Q: What is the target?

A: It is a bacterial polymerase beta nucleotidyltransferase domain-containing protein, possibly just one domain of it.

Q: The target sequence is: MALAKLDVKPEEWKAISQILKTYAPLYEVWAFGSRVRGKAKQFSDLDLVIITHQALSLSEYAILKEAFDESDLPFKVDIVVDWAATSVASREIIKANKMIVQSAQNKIGKN

The starting minibinder is: PSFEELAHQALEAFRRGDAGRIRGLLRQLGARIERMAPALREIARLIFLQLQAAEEAVQDPDAPLSKMEWIERQLVKNMRRLEEKRRAQ

The predicted pose of the binder on its target:
């Protein structure tokens, strides 16, 4: 993963990636915001978005949010879980300055 | 005063928005960490980092309420963890 481009420490990245792999393993996840644009301060939030056609269920979101809140990260992780409901303008801004931090898994077969 | 007493005072200063008090308490807290039992130091360092974030957030007029609430929850959680770990020796 491009640790030099995502503004987090290696140990923080290890925690973030393990949480995503454990609790949201099937989803493509992007980082965006200040930690991707090179404008983060030490305690800036980490902005993540889960790329789906439908919002995550309340239980999926709650599990993921709790995992981040129970981690020892020194900054807040904000998770956008309703990508499809995000405005076209916001989606274009996010796409322009994203870093893919997890690729989608295709566990359900095609036709 | 113990690390725990100073951390509690810093949490109360955060609740009042008193960044100067937080900064003063951080200096005292930092001085105590390396004298604490090794088993307690990791949680103490996390509390210290989160109080640094608290000082910064109090000084930021654009900090959203959700971030202020997250910082408070983290501090309360980790101060409780420290107390529990101290009692377990």
């Amino acid at each position: 993963m491009a640790l030099a481009k995502l503004d987090v420490k290696p140990e923080e990245w290890k925690a973030i990636s393990q949480i995503l792999k454990t609790y949201a393993p099937l989803y493509e996840v992007w980082a965006f915001g200040s930690r991707v644009r090179g404008k983060a301060k030490q305690f800036s939030d980490l902005d993540l978005v889960i790329i789906t056609h439908q919002a995550l269920s309340l239980s999926e979101y709650a599990i993921l949010k709790e995992a981040f809140d129970e981690s020892d990260l020194p900054f807040k992780v904000d998770i956008v879980v309703d990508w499809a409901a995000t405005s076209v303008a916001s989606r274009e801004i996010i796409k322009a300055n994203k870093m893919i931090v997890q690729s989608a898994q295709n566990k359900i077969g095609k036709n | 005063p113990s690390f725990e007493e100073l951390a509690h005072q810093a949490l109360e200063a955060f609740r009042r928005g008193d960044a100067g008090r937080i900064r003063g308490l951080l200096r005292q807290l930092g001085a105590r960490i390396e004298r604490m039992a090794p088993a307690l130091r990791e949680i103490a360092r996390l509390i210290f980092l989160q109080l640094q974030a608290a000082e910064e957030a109090v000084q930021d007029p654009d900090a959203p309420l959700s971030k202020m609430e997250w910082i408070e929850r983290q501090l309360v959680k980790n101060m409780r963890r420290l107390e529990e770990k101290r009692r377990a020796q």

Where do they meet?

A: The site spans the target's Lys41 to Asp45 loop and a stretch from Lys65 to Lys76 that runs through helix, loop and strand. Binder helices 3 and 4 face it. All structures and binding outcomes here are computed rather than measured. Each variant is compared with its parent, the best design so far.

Q: Gain, loss or no change from Q52A+E56D?

A: A predicted loss. On binder helix 3, Ala52 rests against target Phe43 as glutamine does, but the shorter Asp56 gives up a glancing contact with target Lys41 and Phe43. Reach at position 56 may matter. The starting design stays the parent.

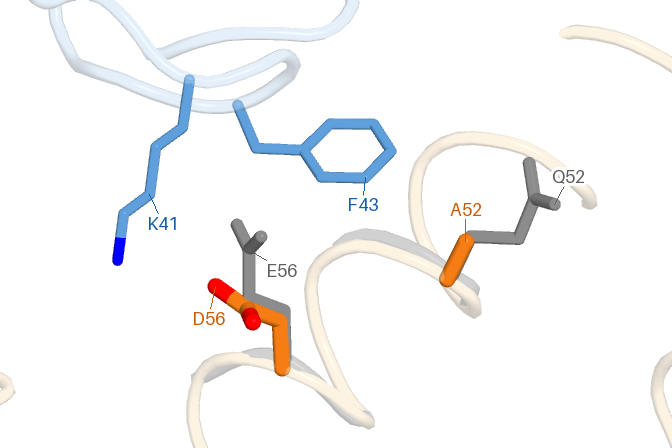
Q52A+E56D near target Lys41 and Phe43, with old side chains gray, new ones orange and target residues blue. Each close-up shows one of several predicted models, with close polar atoms joined by dashes; only those that persist from model to model count as bonds in the text.

Q: Is the Q52L+K77Y variant a stronger binder?

A: No, it's predicted to be far weaker, with no reliable placement on the target. In the parent, Gln52 meets target Phe43, and Lys77 on helix 4 hydrogen-bonds to the backbone of target Asp69. Either substitution could be responsible.

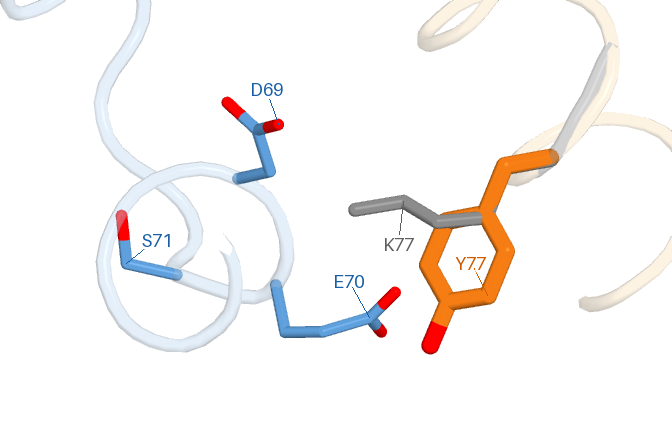
K77Y beside target Asp69, Glu70 and Ser71.

Q: Is this binder improved by R73D+R81Y?

A: It appears not; predicted binding worsens sharply and the pose becomes uncertain. On binder helix 4, replacing Arg73 removes a positive charge near target Lys65, but replacing Arg81 removes a salt bridge to target Asp72. Losing the bridge may outweigh any relief from repulsion.

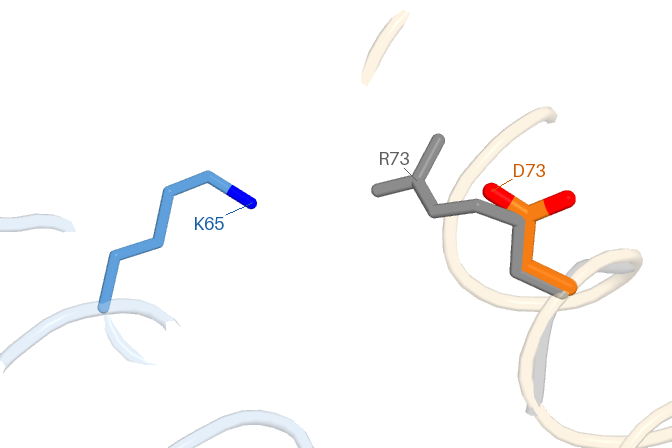
R73D beside target Lys65.

Q: Gain, loss or no change from L49M+K77H?

A: A loss, as modelled. On binder helix 3, Leu49 only grazes target Gln42 and Phe43, whereas methionine lies against target Pro74. However, binder His77 loses lysine's hydrogen bond to the target's Asp69 backbone, plausibly because it is shorter.

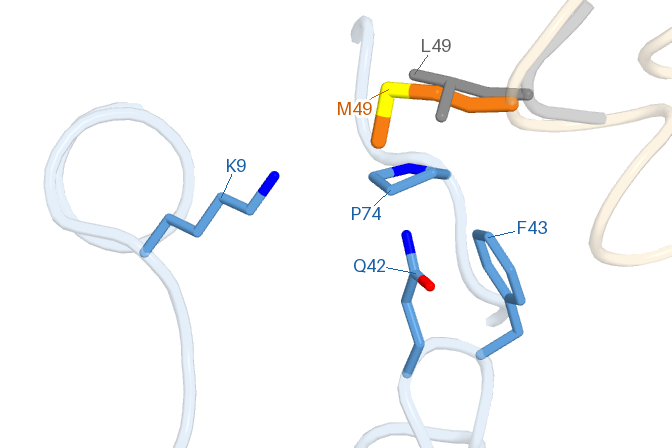
L49M with target Lys9, Gln42, Phe43 and Pro74.

Q: Is the A53V+V58I+W70F variant a stronger binder?

A: No, it's expected to be much weaker, and no dependable complex emerges. In the parent, Ala53 sits against target Phe43, while Val58, also on helix 3, makes no lasting contact. Trp70 on binder helix 4 covers target Phe75 and Lys76 and hydrogen-bonds to Asp69. Phenylalanine cannot make that bond, though crowding by valine could also contribute.

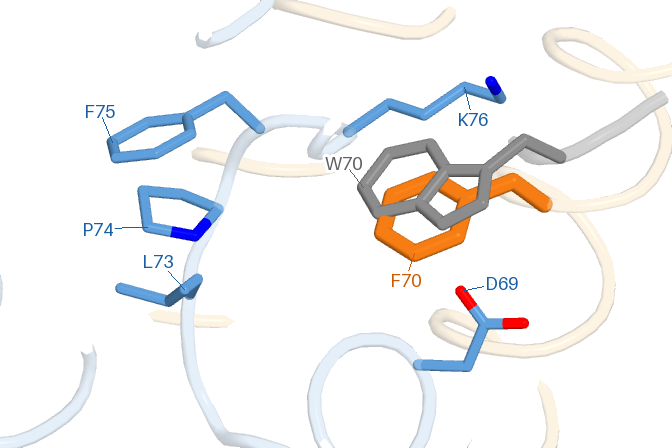
W70F with target Asp69 and Leu73 through Lys76.

Q: Is this binder improved by L46F+W70F?

A: It appears not; computed binding falls steeply, again without a trustworthy pose. Besides losing tryptophan, the binder gains a rigid ring on helix 3 where Leu46 meets target Asp72. Suspicion falls on W70F, but neither variant isolates it.

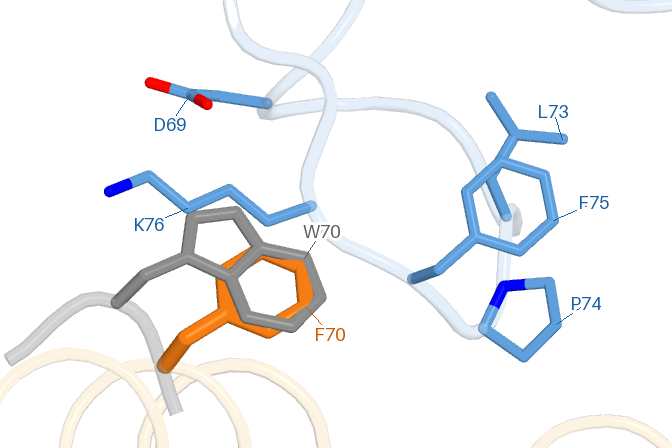
W70F near target Asp69, Phe75 and Lys76.

Q: Gain, loss or no change from R41P+Q50N+Q52A?

A: A large predicted gain, making this the new parent. On binder helix 3, position 41 has no steady contact before or after, Asn50 drops a faint touch on target Leu73, and Ala52 stays against target Phe43. Elsewhere, binder Lys67 now meets target Lys76, and binder Glu42 no longer lies near the similarly charged target Asp72. Proline may adjust the helix and ease that repulsion, but no single substitution can take the credit.

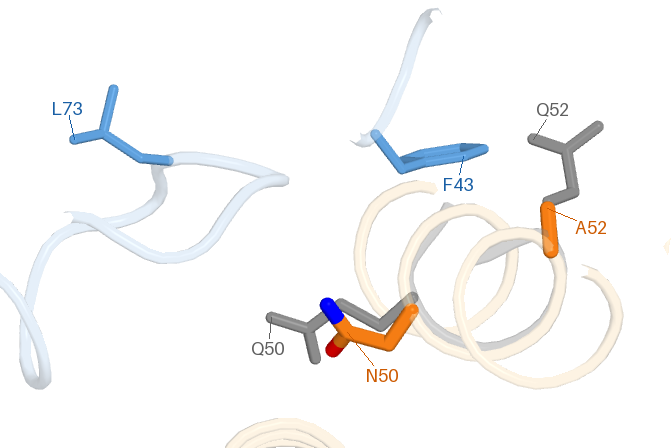
Q52A+Q50N with target Phe43 and Leu73.

Q: Is the P64S+S66E+W70F variant a stronger binder?

A: No, it's predicted to be far weaker. Binder loop position 64 remains out of contact, and position 66 on helix 4 still just brushes target Lys76. Binder Phe70 keeps the packing against target Phe75 and Lys76 but loses the bond to Asp69. That suggests tryptophan's ring NH matters, although losing proline could also loosen the loop.

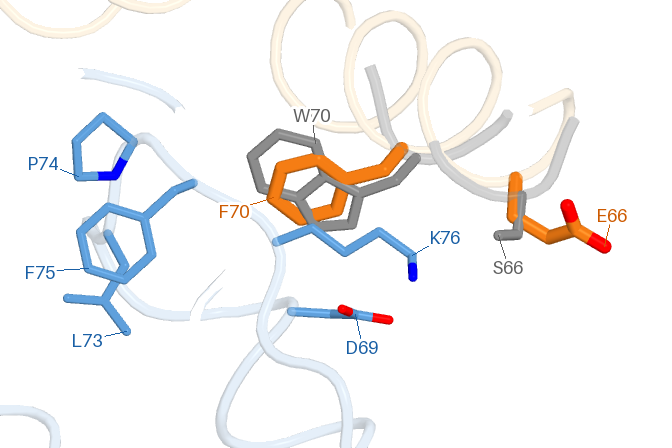
W70F+S66E with target Asp69 and Leu73 through Lys76.

Q: Is this binder improved by L46W+E56Y?

A: It appears not; modelled binding worsens. Binder Trp46 extends leucine's contact with target Asp72 to Leu73 and Pro74, and binder Tyr56 settles on target Phe43, which glutamate only skims. Yet binder Leu49 loses the contact it has with target Pro74 in this parent. The added bulk may displace useful packing.

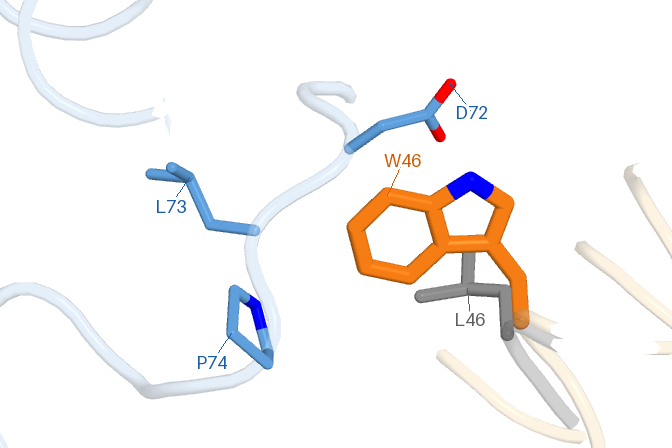
L46W with target Asp72, Leu73 and Pro74.

Q: Gain, loss or no change from W70G+R73N?

A: A heavy predicted loss, with the binder's placement unresolved. Glycine removes the whole side chain that engages target Asp69, Phe75 and Lys76, and it tends to destabilize helices. Binder Arg73, though close to target Lys65, also forms a salt bridge with target Asp69 in this parent, which neutral asparagine cannot replace.

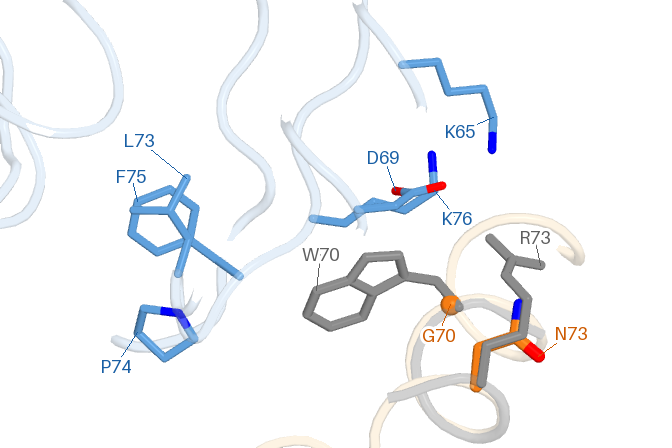
W70G+R73N with target Lys65, Asp69, Phe75 and Lys76.

Q: Is the A52P+E56Y variant a stronger binder?

A: No, it's computed to be much weaker. The contacts don't explain it: binder position 52 still meets target Phe43, and position 56 still grazes target Lys41 and Phe43. Proline within helix 3 may disturb the backbone's hydrogen bonding.

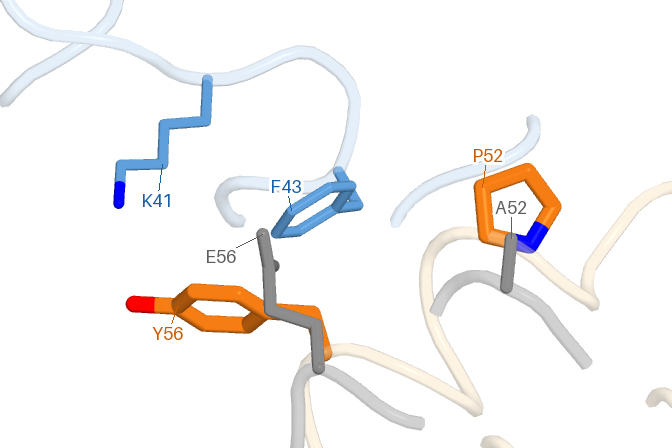
E56Y+A52P with target Lys41 and Phe43.

Q: Is this binder improved by L46Q+R81V?

A: It appears not; predicted binding drops sharply and no clear pose remains. Both binder positions engage target Asp72 in the parent, Leu46 through packing and Arg81 through a salt bridge. Changing both probably undermines that anchor.

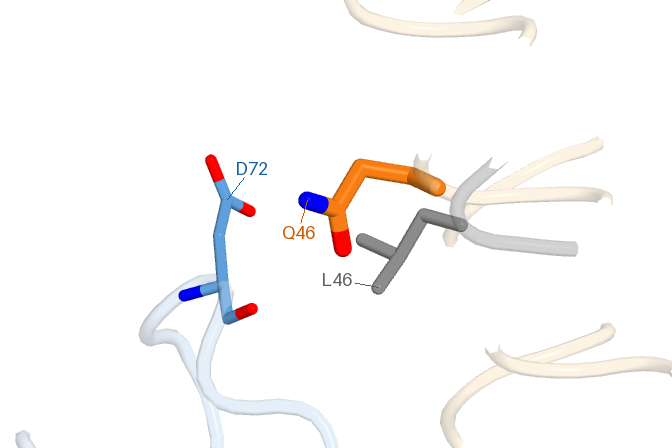
L46Q beside target Asp72.

Q: Gain, loss or no change from K67L+K77E+R81E?

A: A large expected loss, without a reliable complex. In the parent, Lys67 on helix 4 bonds to the target's Phe43 backbone, pairs with its Asp45 and leans on its Lys76. Binder Lys77 and Arg81 hold the target's Asp69 backbone and Asp72, respectively. Removing three positive charges and adding two negative ones likely suits this acidic surface poorly.

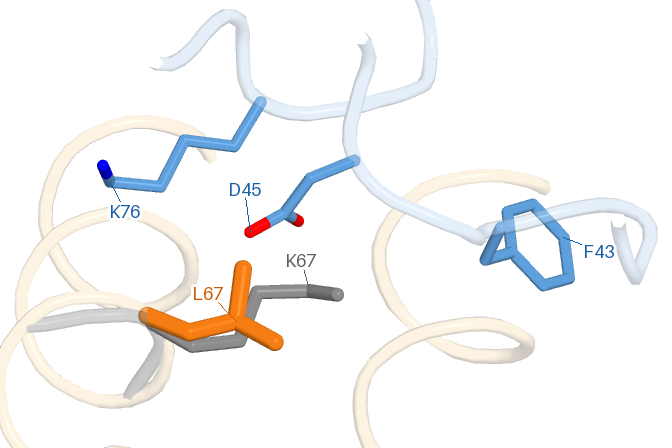
K67L with target Phe43, Asp45 and Lys76.

Q: Is the Q9R+M79W variant a stronger binder?

A: Yes, it's predicted to be stronger, and it becomes the parent. Binder positions 9, on helix 1, and 79, on helix 4, make no steady target contact before or after. However, binder Glu56 now lies against target Lys41 and hydrogen-bonds to the backbone of target Gln42 and Phe43. The effect seems indirect, perhaps a shift in the helical bundle.

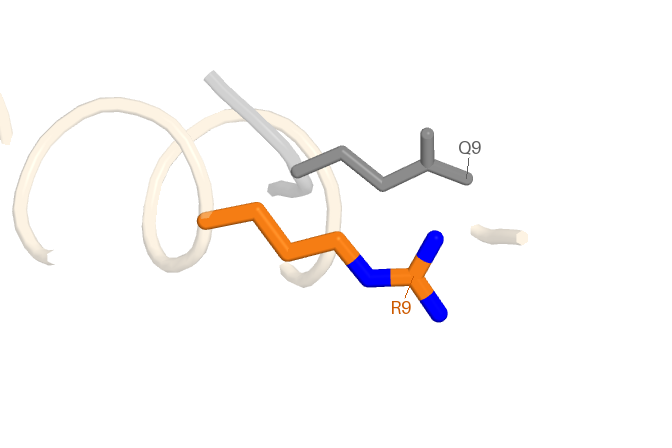
Q9R, with no target residue near enough to draw.

Q: Is this binder improved by L11R+L29V?

A: It appears not; modelled binding is far worse. These positions on binder helices 1 and 2 stay off the interface, yet the parent's salt bridge from loop residue Asp60 to target Lys41 disappears. Swapping leucines for a charged residue and a smaller one may disturb the supporting fold.

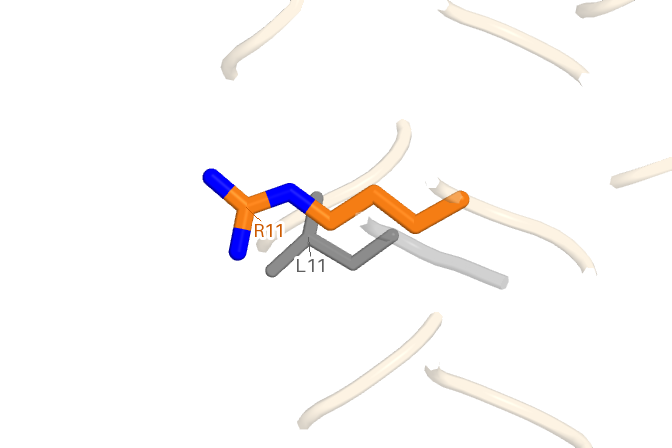
L11R, with no target residue in drawing range.

Q: Gain, loss or no change from R32H+E34R+I47V?

A: A large computed loss. None of these positions, on binder helices 2 and 3, holds the target before or after. Binder Arg73 gains a salt bridge to target Asp69, but binder Arg45 approaches the likewise positive target Lys9, and binder Glu56 loses its grip on target Lys41 through Phe43. Those indirect costs may dominate.

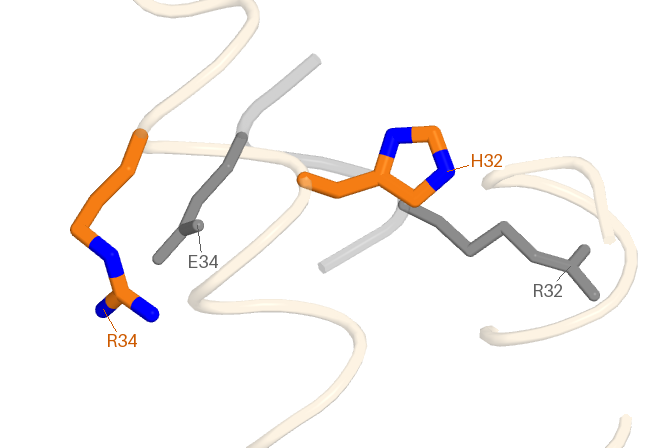
R32H+E34R, with no target residue close enough to show.

Q: Is the L46F+L49F+E56H variant a stronger binder?

A: No, it's expected to be far weaker. Binder Phe46 still meets target Asp72, but Phe49 only brushes target Phe43, where leucine fits against both Phe43 and Pro74. Binder His56 keeps only its Phe43 packing, and binder Asp60 loses its bridge to target Lys41. New contacts from binder Arg73 to target Asp69 and binder Lys77 to target Glu70 apparently cannot compensate.

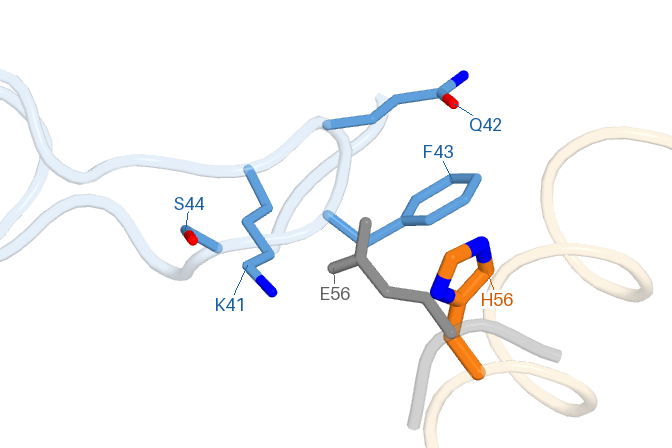
E56H with target Lys41 through Ser44.

Q: Is this binder improved by E56I+R73K+R81Q?

A: It appears not; predicted binding worsens greatly, leaving the pose in doubt. Binder Lys73 preserves the charge near target Lys65, but isoleucine cannot make Glu56's hydrogen bonds to the target loop, and glutamine cannot replace Arg81's salt bridge to target Asp72. Those two are the likelier causes.

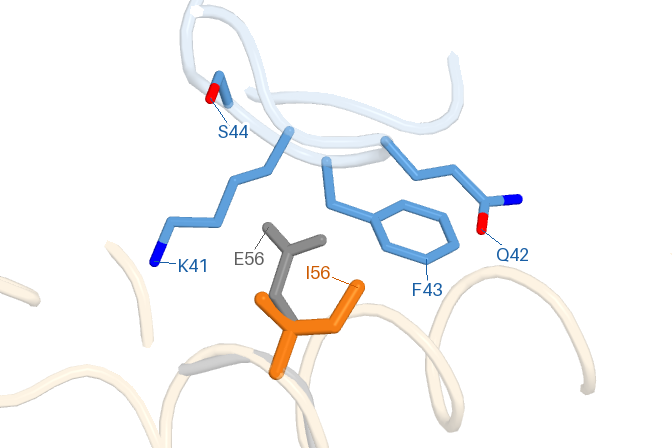
E56I with target Lys41 through Ser44.

Q: Which design comes out best overall?

A: The one carrying R41P+Q50N+Q52A and Q9R+M79W, predicted to bind far better than the start, with a confidently modelled interface. Its sequence is: PSFEELAHRALEAFRRGDAGRIRGLLRQLGARIERMAPALPEIARLIFLNLAAAEEAVQDPDAPLSKMEWIERQLVKNWRRLEEKRRAQ

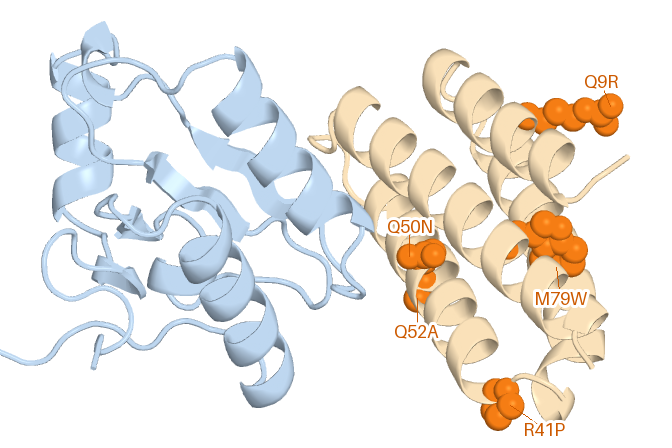
The final complex, with the target pale blue, the binder pale orange and side chains that differ from the start as orange spheres.

Q: What does this target want from a binder?

A: On binder helix 4, the predictions favor long, positive side chains: Lys67 for target Asp45 and the Phe43 backbone, Lys77 for the backbone of target Asp69 and Ser71, and Arg81 for target Asp72. Binder Gln74 adds a bond to the target's Asp69 backbone. Binder Trp70 supplies both a broad ring for target Phe75 and Lys76 and a hydrogen bond to Asp69.

On helix 3, they favor modest nonpolar residues: Leu46 against target Asp72, Leu49 against target Phe43 and Pro74, and Ala52 and Ala53 against target Phe43. Acidic binder residues Glu56 and Asp60 secure the target's Lys41 loop.

They argue against stripping helix 4's positive charges, replacing Trp70 or Glu56, putting aromatic bulk at positions 46 and 49, or placing proline at 52. Positions away from the interface also deserve care, since changes there can move predicted binding either way. Because every variant combines substitutions, each single-position preference remains an inference.